Mutations in an antibody Fv modelled against a bacterial CHC2-type zinc finger protein

The target is a zinc finger CHC2-type domain-containing protein from bacteria, or possibly one domain of it: MIEAPWTDAQVENLNRWQQSGHVHPFTCPNHHDASRVLIAKPDGWHCPGCEYTQTWAHAGMVLGPPPDPFQGLRR

The starting Fv, with its heavy and light chains each numbered sequentially, is: VH: QVQLQESGGGLVNLGGSMTLSCVASGFTLSDSTLSWVRQTPEKTLELVAAILQGNDRTYYPDTLKGRVTISRDNAKKTLYLQMSSLNFEDTALYYCAREDFDPPYSLYWGQGTTVTVSS VL: DIELTQSPPSLPVSLGDQVSISCRSSQSVEDFFGNEMLHWYLQKPGQSPKLVIYKVSNRDSGVPDRFSGSGSGTDFTLKISRVAAEDLGLYFCSQNVHPIITFGSGTKLEIK

Here is the predicted structure of the unmutated complex.
């Protein structure tokens, strides 16, 4: 577990994870219609649709997503 | 509450084209990977197309590539499937499905719309 | 793609029987966080598939405890003790370890 605050590079990698499409993004536990895909900031994860925050991330995520196994998905 | 409602099925001639629609509510459309899954008369489930969460990357099985297109309109909360060059093997019940990455980490299925290809 | 091999294709039963359905994956269904993303659905006639078991062994809300799931790696099993009439129908395993979903071929649970 890697606790916030995170470096700018770590924040960028965490947000790359969330936007990659080929891995499960980290999501807000609260149910609502607004987006629940968490956004990384230096002080932690933030839900774009409510006040949920989280101050830790999985250590593997701070390195960014793994390579895309589905290179042919783009059409 | 998440809801998915398909429409646009019906009879279509061999070699014809059609577009299926799925109206969604209860979530932000771009948050989820969305799919069209069909069930053949033999009850086999097959992925027809997928559009990935967070971007517009798409996936098609090799056997359907070139004649199906998945797209979404986030403002209308609608997922589309365009199919062309229809053959008898395309006769099926077509489901819109949403992949959830919260518990229970499973598909949420619509009600389905039937496509029947006839000569 | 991850292929799912499901067996048997048909299970004729008497009410009260114990049955097992097998699902084998062509590769790991473990996601980056270590979750095994293997699920079981029941489709009753005229209905959409409904979740029974998620992540190998977790019962969905309202699913009776006569349903259990087990397995690891590439071999997974759904077990039903004391089959009831409402359990009849078509069972599928499915995986979504990546956003691209695949399904087993189905097992029809029906009365002898």
């Amino acid at each position: 577990m890697i606790e916030a605050p995170w470096t700018d590079a770590q924040v960028e990698n965490l947000n790359r994870w969330q936007q990659s499409g080929h891995v499960h993004p980290f999501t807000c536990p609260n149910h609502h219609d607004a987006s629940r895909v968490l956004i990384a900031k230096p002080d932690g994860w933030h839900c774009p649709g409510c006040e949920y925050t989280q101050t830790w991330a999985h250590a593997g995520m701070v390195l960014g997503p793994p390579p895309d196994p589905f290179q042919g998905l783009r059409r | 509450q998440v809801q998915l409602q398909e429409s646009g099925g019906g009879l279509v001639n061999l070699g014809g084209s059609m577009t299926l629609s799925c109206v969604a509510s209860g979530f932000t459309l771009s948050d989820s990977t969305l799919s069209w899954v069909r069930q053949t008369p033999e009850k086999t489930l097959e992925l027809v197309a997928a559009i990935l969460q967070g971007n517009d990357r798409t996936y098609y099985p090799d056997t359907l590539k070139g004649r199906v297109t998945i797209s979404r309109d986030n403002a209308k909360k609608t997922l589309y499937l365009q199919m062309s060059s229809l053959n008898f093997e395309d006769t099926a019940l077509y489901y819109c499905a949403r992949e959830d990455f919260d518990p229970p980490y499973s598909l949420y299925w619509g009600q389905g719309t039937t496509v029947t290809v006839s000569s | 793609d991850i292929e799912l091999t499901q067996s048997p294709p048909s299970l004729p039963v008497s009410l009260g029987d114990q049955v097992s359905i097998s699902c084998r994956s062509s590769q790991s269904v473990e996601d980056f966080f270590g979750n095994e993303m293997l699920h079981w659905y029941l489709q009753k006639p005229g209905q959409s598939p409904k979740l029974v078991i998620y992540k190998v062994s977790n019962r969905d809300s309202g699913v009776p405890d006569r349903f259990s799931g087990s397995g690891s790696g590439t071999d997974f099993t759904l077990k039903i003790s004391r089959v009831a009439a409402e359990d009849l129908g078509l069972y599928f395993c499915s995986q979504n370890v990546h956003p691209i979903i695949t399904f087993g071929s189905g097992t029809k649970l029906e009365i002898k």

All structures and outcomes below come from a structure prediction model, and none has been tested by experiment.

1. Heavy F101L raises predicted affinity and becomes the baseline. In CDR-H3, the phenylalanine lies against target H24, P25 and T27, whereas leucine keeps T27 and meets R36 instead. Neighbouring heavy D102 gains a hydrogen bond to target H31, so the smaller side chain may let the loop settle more favorably.

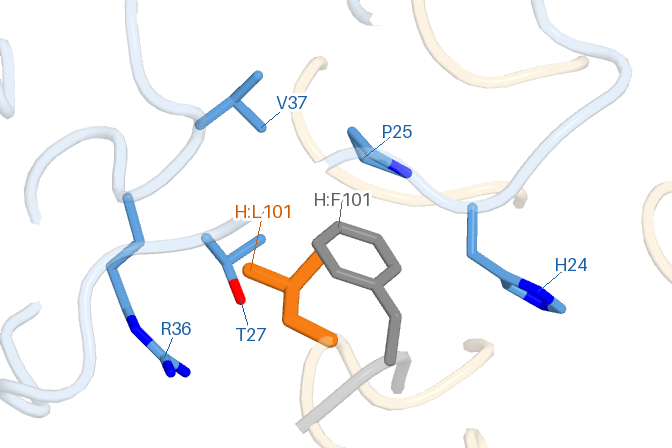
Heavy F101L beside target H24, P25, T27 and R36, with the old side chain in gray, the new one in orange and target residues in blue. Here and below, any dashes link polar atoms that lie close in one sampled model; the description keeps to bonds found in a majority of the models.

2. With heavy D31G, predicted binding is much weaker. This CDR-H1 aspartate hydrogen-bonds to target S35 and the R36 backbone and rests against S35 and V37; glycine only grazes V37. Heavy T28 also loses bonds to target D33 and S35, suggesting that the aspartate steadies the whole loop.

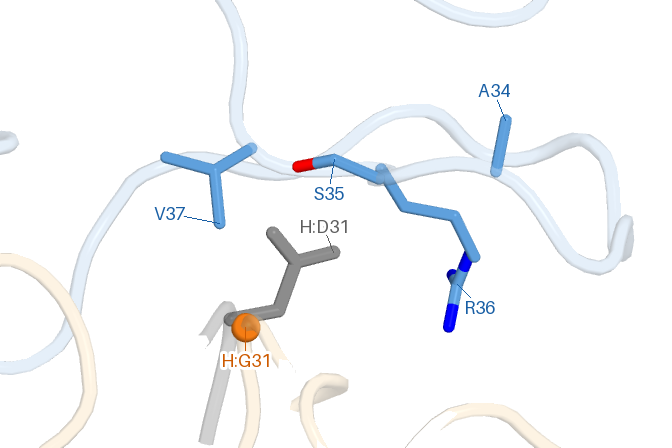
Heavy D31G with target S35, R36 and V37.

3. The heavy D102A mutant is a poorer predicted binder. Alanine touches target T27 and R36 but cannot replace the aspartate's salt bridge to R36 or its hydrogen bond to H31. The pose shifts and heavy T28 loses its bonds to target D33 and S35, so the carboxylate probably helps to position the antibody.

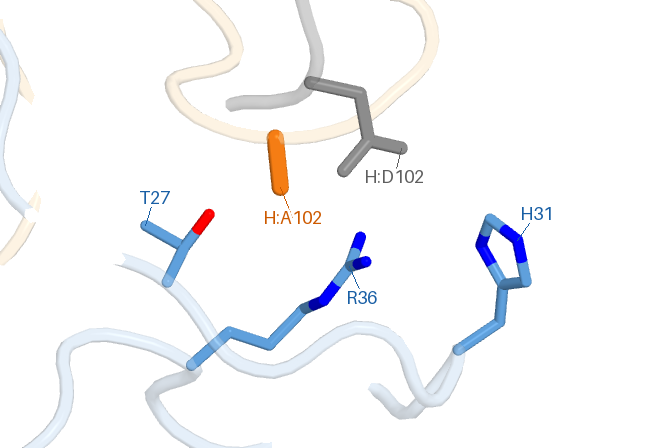
Heavy D102A with target T27, H31 and R36.

4. Combining heavy T28A/Y59I with light I100L lowers predicted affinity sharply. Heavy A28 keeps the backbone pairing with target D33 but lacks the hydroxyl that bonds to the D33 and S35 backbone. Heavy I59 reaches target F70, which light L100 still contacts. The missing hydroxyl is a plausible cause, although this mutant cannot separate the three mutations.

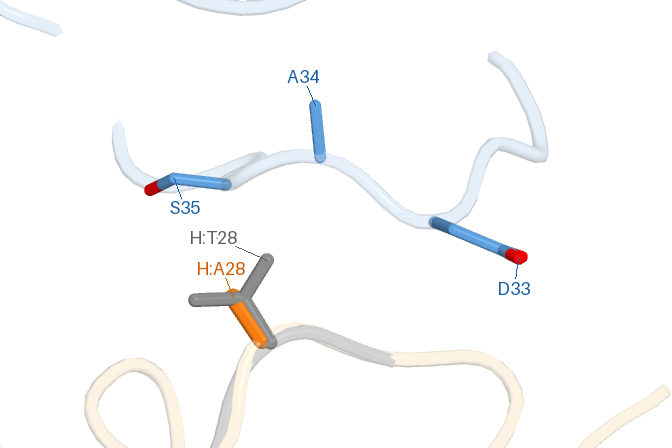
Heavy T28A with target D33, A34 and S35.

5. Light I100L alone leaves predicted affinity about the same, and the baseline stands. Both side chains rest against target F70, as suits two hydrophobic isomers. The loss in the previous mutant therefore probably arises from one or both heavy mutations.

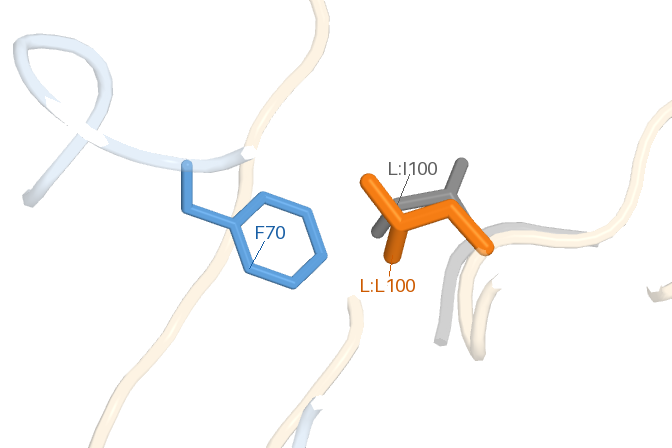
Light I100L with target F70.

6. Light P99S gives stronger predicted binding and is carried forward. The CDR-L3 proline sits against target H22 and F70, while serine only brushes G21, V23 and H24. Meanwhile heavy Y59 meets target F70, and heavy R57 lies against R74 despite their like charges. Removing the rigid ring may help accommodate the target's C-terminal tail, though the serine's own contacts explain little.

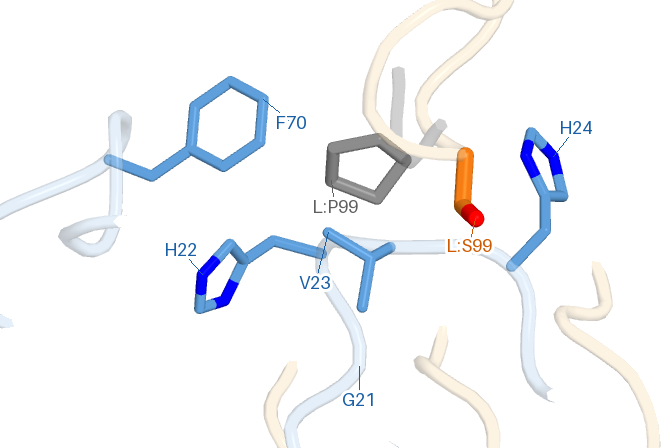
Light P99S with target G21, H22, V23, H24 and F70.

7. Heavy D31E makes the antibody much less likely to bind, by the model. Glutamate reproduces the aspartate's contacts with target S35, R36 and V37, yet heavy T28 loses its backbone pairing with D33 and its hold on S35. The extra methylene seems to preserve the local bonds by displacing the rest of the loop.

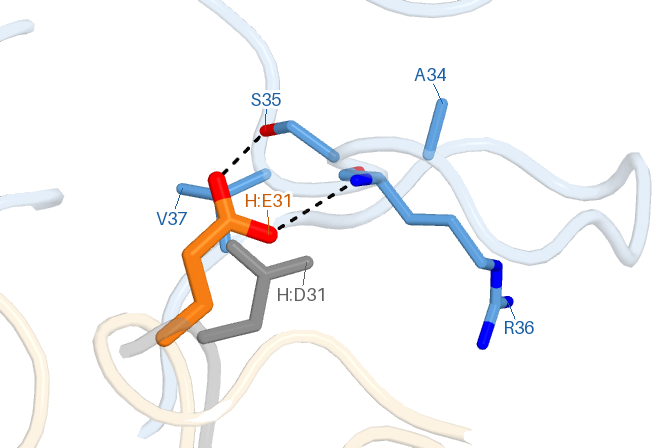
Heavy D31E with target S35, R36 and V37.

8. Heavy Y59Q/D100E together with light I100D yields a better predicted binder, which becomes the baseline. Heavy residue 59 leaves target F70 to lie against L73 and hydrogen-bond to R74, and heavy T58 pairs its backbone with that of R75. Light D100 stays on target F70, now joined by light I2, while heavy E100 just reaches H24. Light F32 exchanges target W17 and G60 for V23, and heavy E99 loses a bond to H24. A more polar surface plausibly suits the arginine-bearing tail, but no single mutation can be credited here.

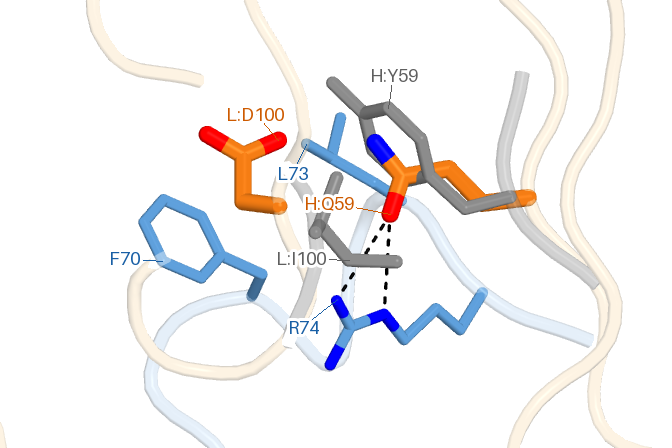
Heavy Y59Q and light I100D with target F70, L73 and R74.

9. For heavy G26S/T33G/D56N, predicted affinity is far lower. Heavy G26 and T33 only skim the target and D56 has no stable contact; none of their replacements engages it. Heavy T28 again loses bonds to target D33 and S35, which hints at an altered CDR-H1 shape without identifying the mutation responsible.

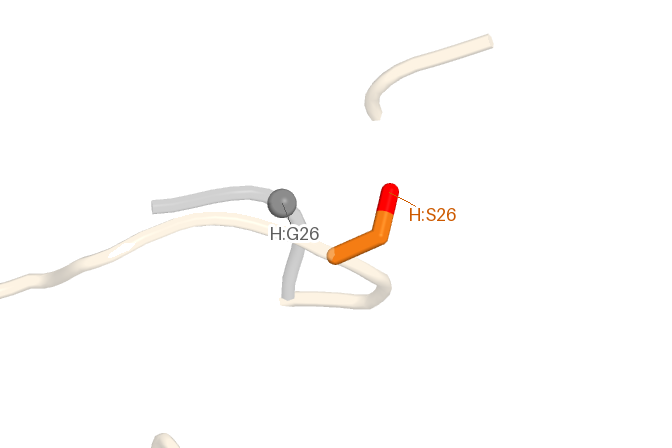
Heavy G26S, with the old binder laid onto the new pose and no target residue close enough to be drawn.

10. The heavy T28K/Q53Y/G54S mutant is a much poorer predicted binder, and the model cannot place it reliably. It gives up the threonine that bonds to target D33 and S35, the glutamine that bonds to the Q18 backbone, and a glycine close to Q19. Each replacement is larger, so crowding is possible, but there are no trustworthy new contacts to examine.

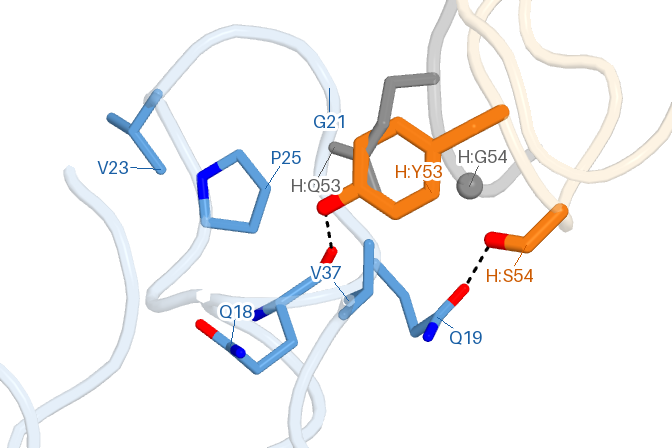
Heavy Q53Y/G54S with target Q18, Q19, G21 and P25.

11. Heavy G26D makes little difference to predicted binding and is not retained. Glycine lies at the fringe of target H32 and D33, and aspartate brings a like charge close to D33. Any repulsion appears small, perhaps because this edge is exposed to solvent.

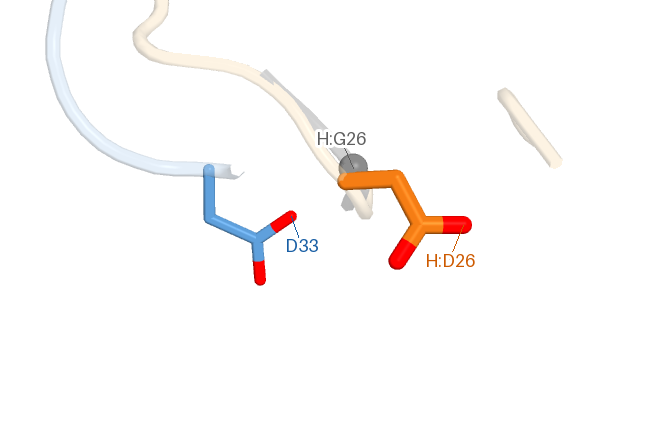
Heavy G26D with target D33.

12. Heavy D31Q greatly weakens predicted binding. Glutamine still rests on target S35 and V37 but forms neither of the aspartate's hydrogen bonds. Taken with glycine and glutamate, this suggests that the site needs both the carboxylate and its short reach.

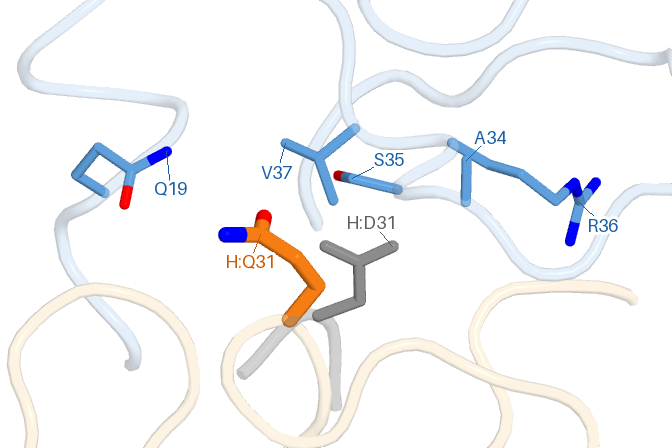
Heavy D31Q with target S35, R36 and V37.

13. Under heavy Q53S, predicted affinity falls. The CDR-H2 glutamine bonds to the backbone of target Q18 and lies against P25, whereas serine makes only glancing contact with Q19, G21 and P25. Serine is also polar, but apparently too short to span the gap.

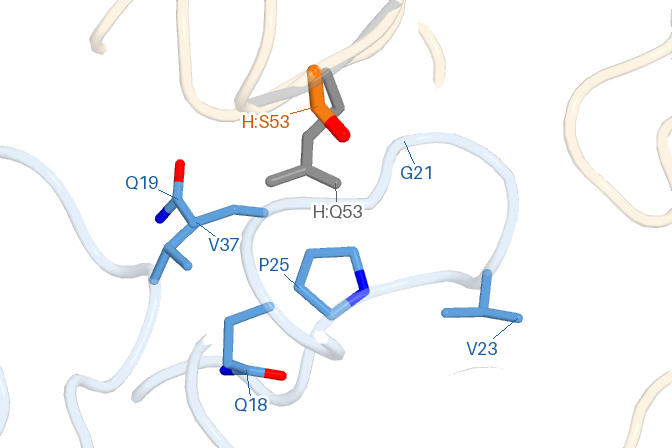
Heavy Q53S with target Q18, Q19, G21 and P25.

14. Heavy E99H leaves the antibody far less likely to bind, according to the model. The glutamate only grazes target H24 and histidine has no lasting contact, so direct interactions do not explain the effect. However, heavy L52, T58 and Q59 lose contacts with target R74 and R75, suggesting that the glutamate supports the surrounding loops.

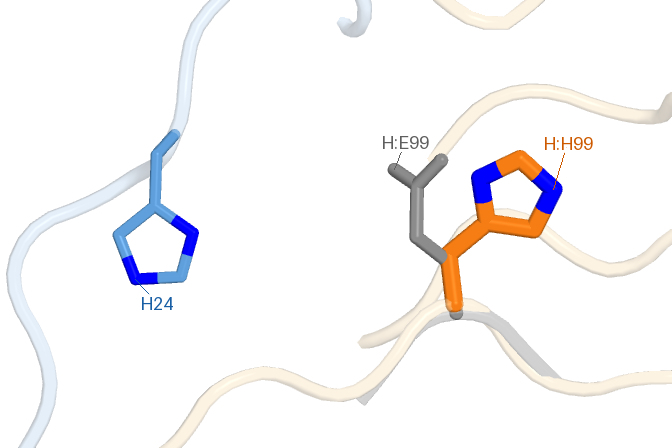
Heavy E99H with target H24.

15. With heavy Q59L, predicted affinity is much lower. Leucine turns to target F70, as tyrosine and isoleucine do at this position, abandoning L73 and the hydrogen bond to R74. Heavy L52 and T58 also release the tail. The glutamine amide thus appears to secure an arrangement that hydrophobic contact does not.

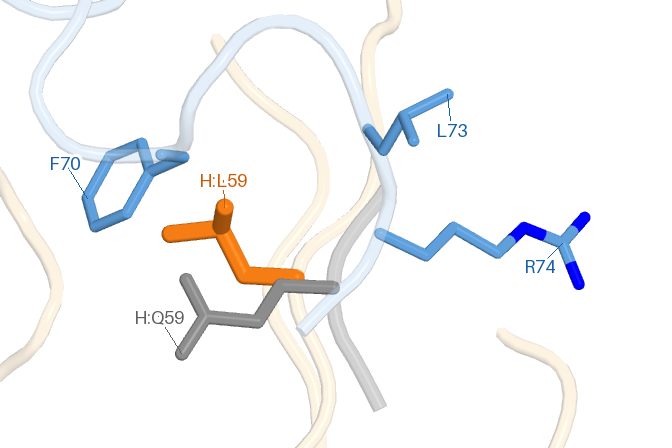
Heavy Q59L with target F70, L73 and R74.

16. Light S99P produces far weaker predicted binding, with no dependable pose. In the current baseline, serine bonds to the backbone of target G21 and uses its own backbone to bond to R74. Proline lacks the hydroxyl and restricts the main chain. The starting design accommodates it, so the rearranged interface has probably come to rely on serine.

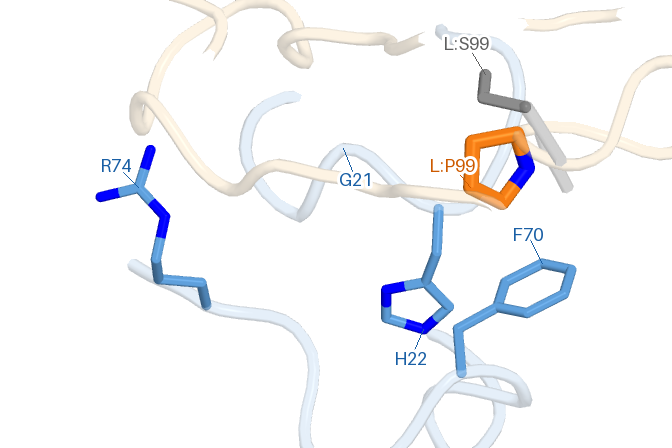
Light S99P with target G21, H22, F70 and R74.

17. The light D100L mutant is a poorer predicted binder. Leucine contacts target F70 just as aspartate does, but heavy L52, T58 and Q59 lose interactions with R74 and R75. Negative charge may help hold the basic tail nearby, although the aspartate forms no modelled salt bridge.

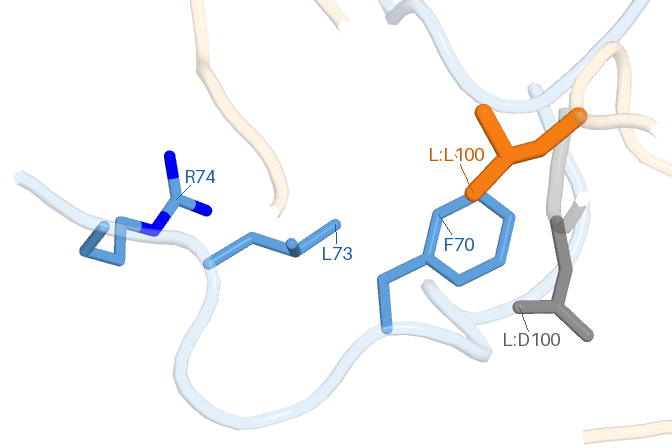
Light D100L with target F70, L73 and R74.

18. Heavy G54K/T58S with light D100T reduces predicted affinity greatly. The lysine presses against target Q19 and V37, while adjacent heavy Q53 moves from P25 to G21. Heavy S58 lacks the backbone pairing with target R75, and light T100 leaves F70 and scarcely reaches R74. Both CDR-H2 and the tail are disturbed, so the loss cannot be assigned to one mutation.

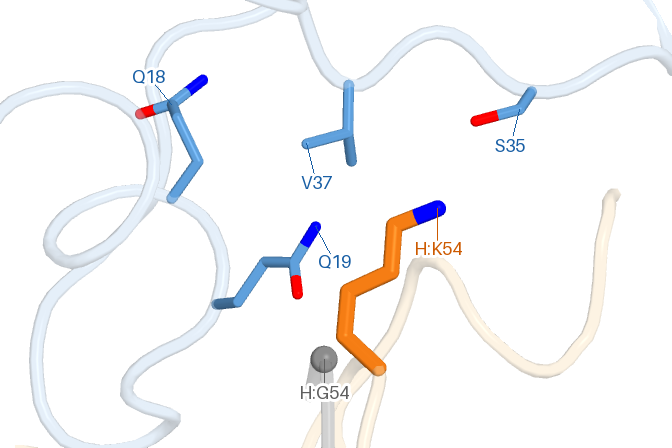
Heavy G54K with target Q18, Q19, S35 and V37.

The best design overall is mutant 8, which carries heavy Y59Q/D100E/F101L and light P99S/I100D. Its predicted affinity is far higher than that of the starting Fv, and its interface is modelled with confidence.

Its sequence is: VH: QVQLQESGGGLVNLGGSMTLSCVASGFTLSDSTLSWVRQTPEKTLELVAAILQGNDRTQYPDTLKGRVTISRDNAKKTLYLQMSSLNFEDTALYYCAREELDPPYSLYWGQGTTVTVSS VL: DIELTQSPPSLPVSLGDQVSISCRSSQSVEDFFGNEMLHWYLQKPGQSPKLVIYKVSNRDSGVPDRFSGSGSGTDFTLKISRVAAEDLGLYFCSQNVHSDITFGSGTKLEIK

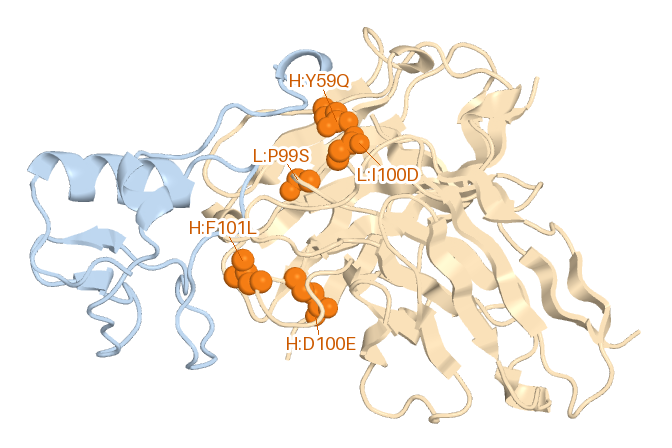
The whole final complex, with the target in pale blue, the binder in pale orange and side chains that differ from the start as orange spheres.

Against target D33 to V37, the predictions favor short, precisely placed polar side chains: threonine at heavy 28, aspartate at heavy 31, and aspartate at heavy 102 to pair with R36. Leucine is preferred to phenylalanine at heavy 101, beside target T27. The target backbone from Q18 to G21 takes hydrogen bonds from heavy Q53, which needs its length, and from heavy N55 and light S99. Light F32, F33 and M37 supply nonpolar contact around target W17, V23, H24 and P66, though they are never varied.

Along the target's tail, the predictions favor glutamine at heavy 59, serine at light 99 and aspartate at light 100, with heavy T58 pairing with the R75 backbone. They disfavor leucine at heavy 59 or light 100, even though it reaches target F70, and proline at light 99. They also argue against lengthening or removing the side chain of heavy D31, stripping the charge from heavy D102, or putting histidine in place of heavy E99, whose contribution appears to be indirect.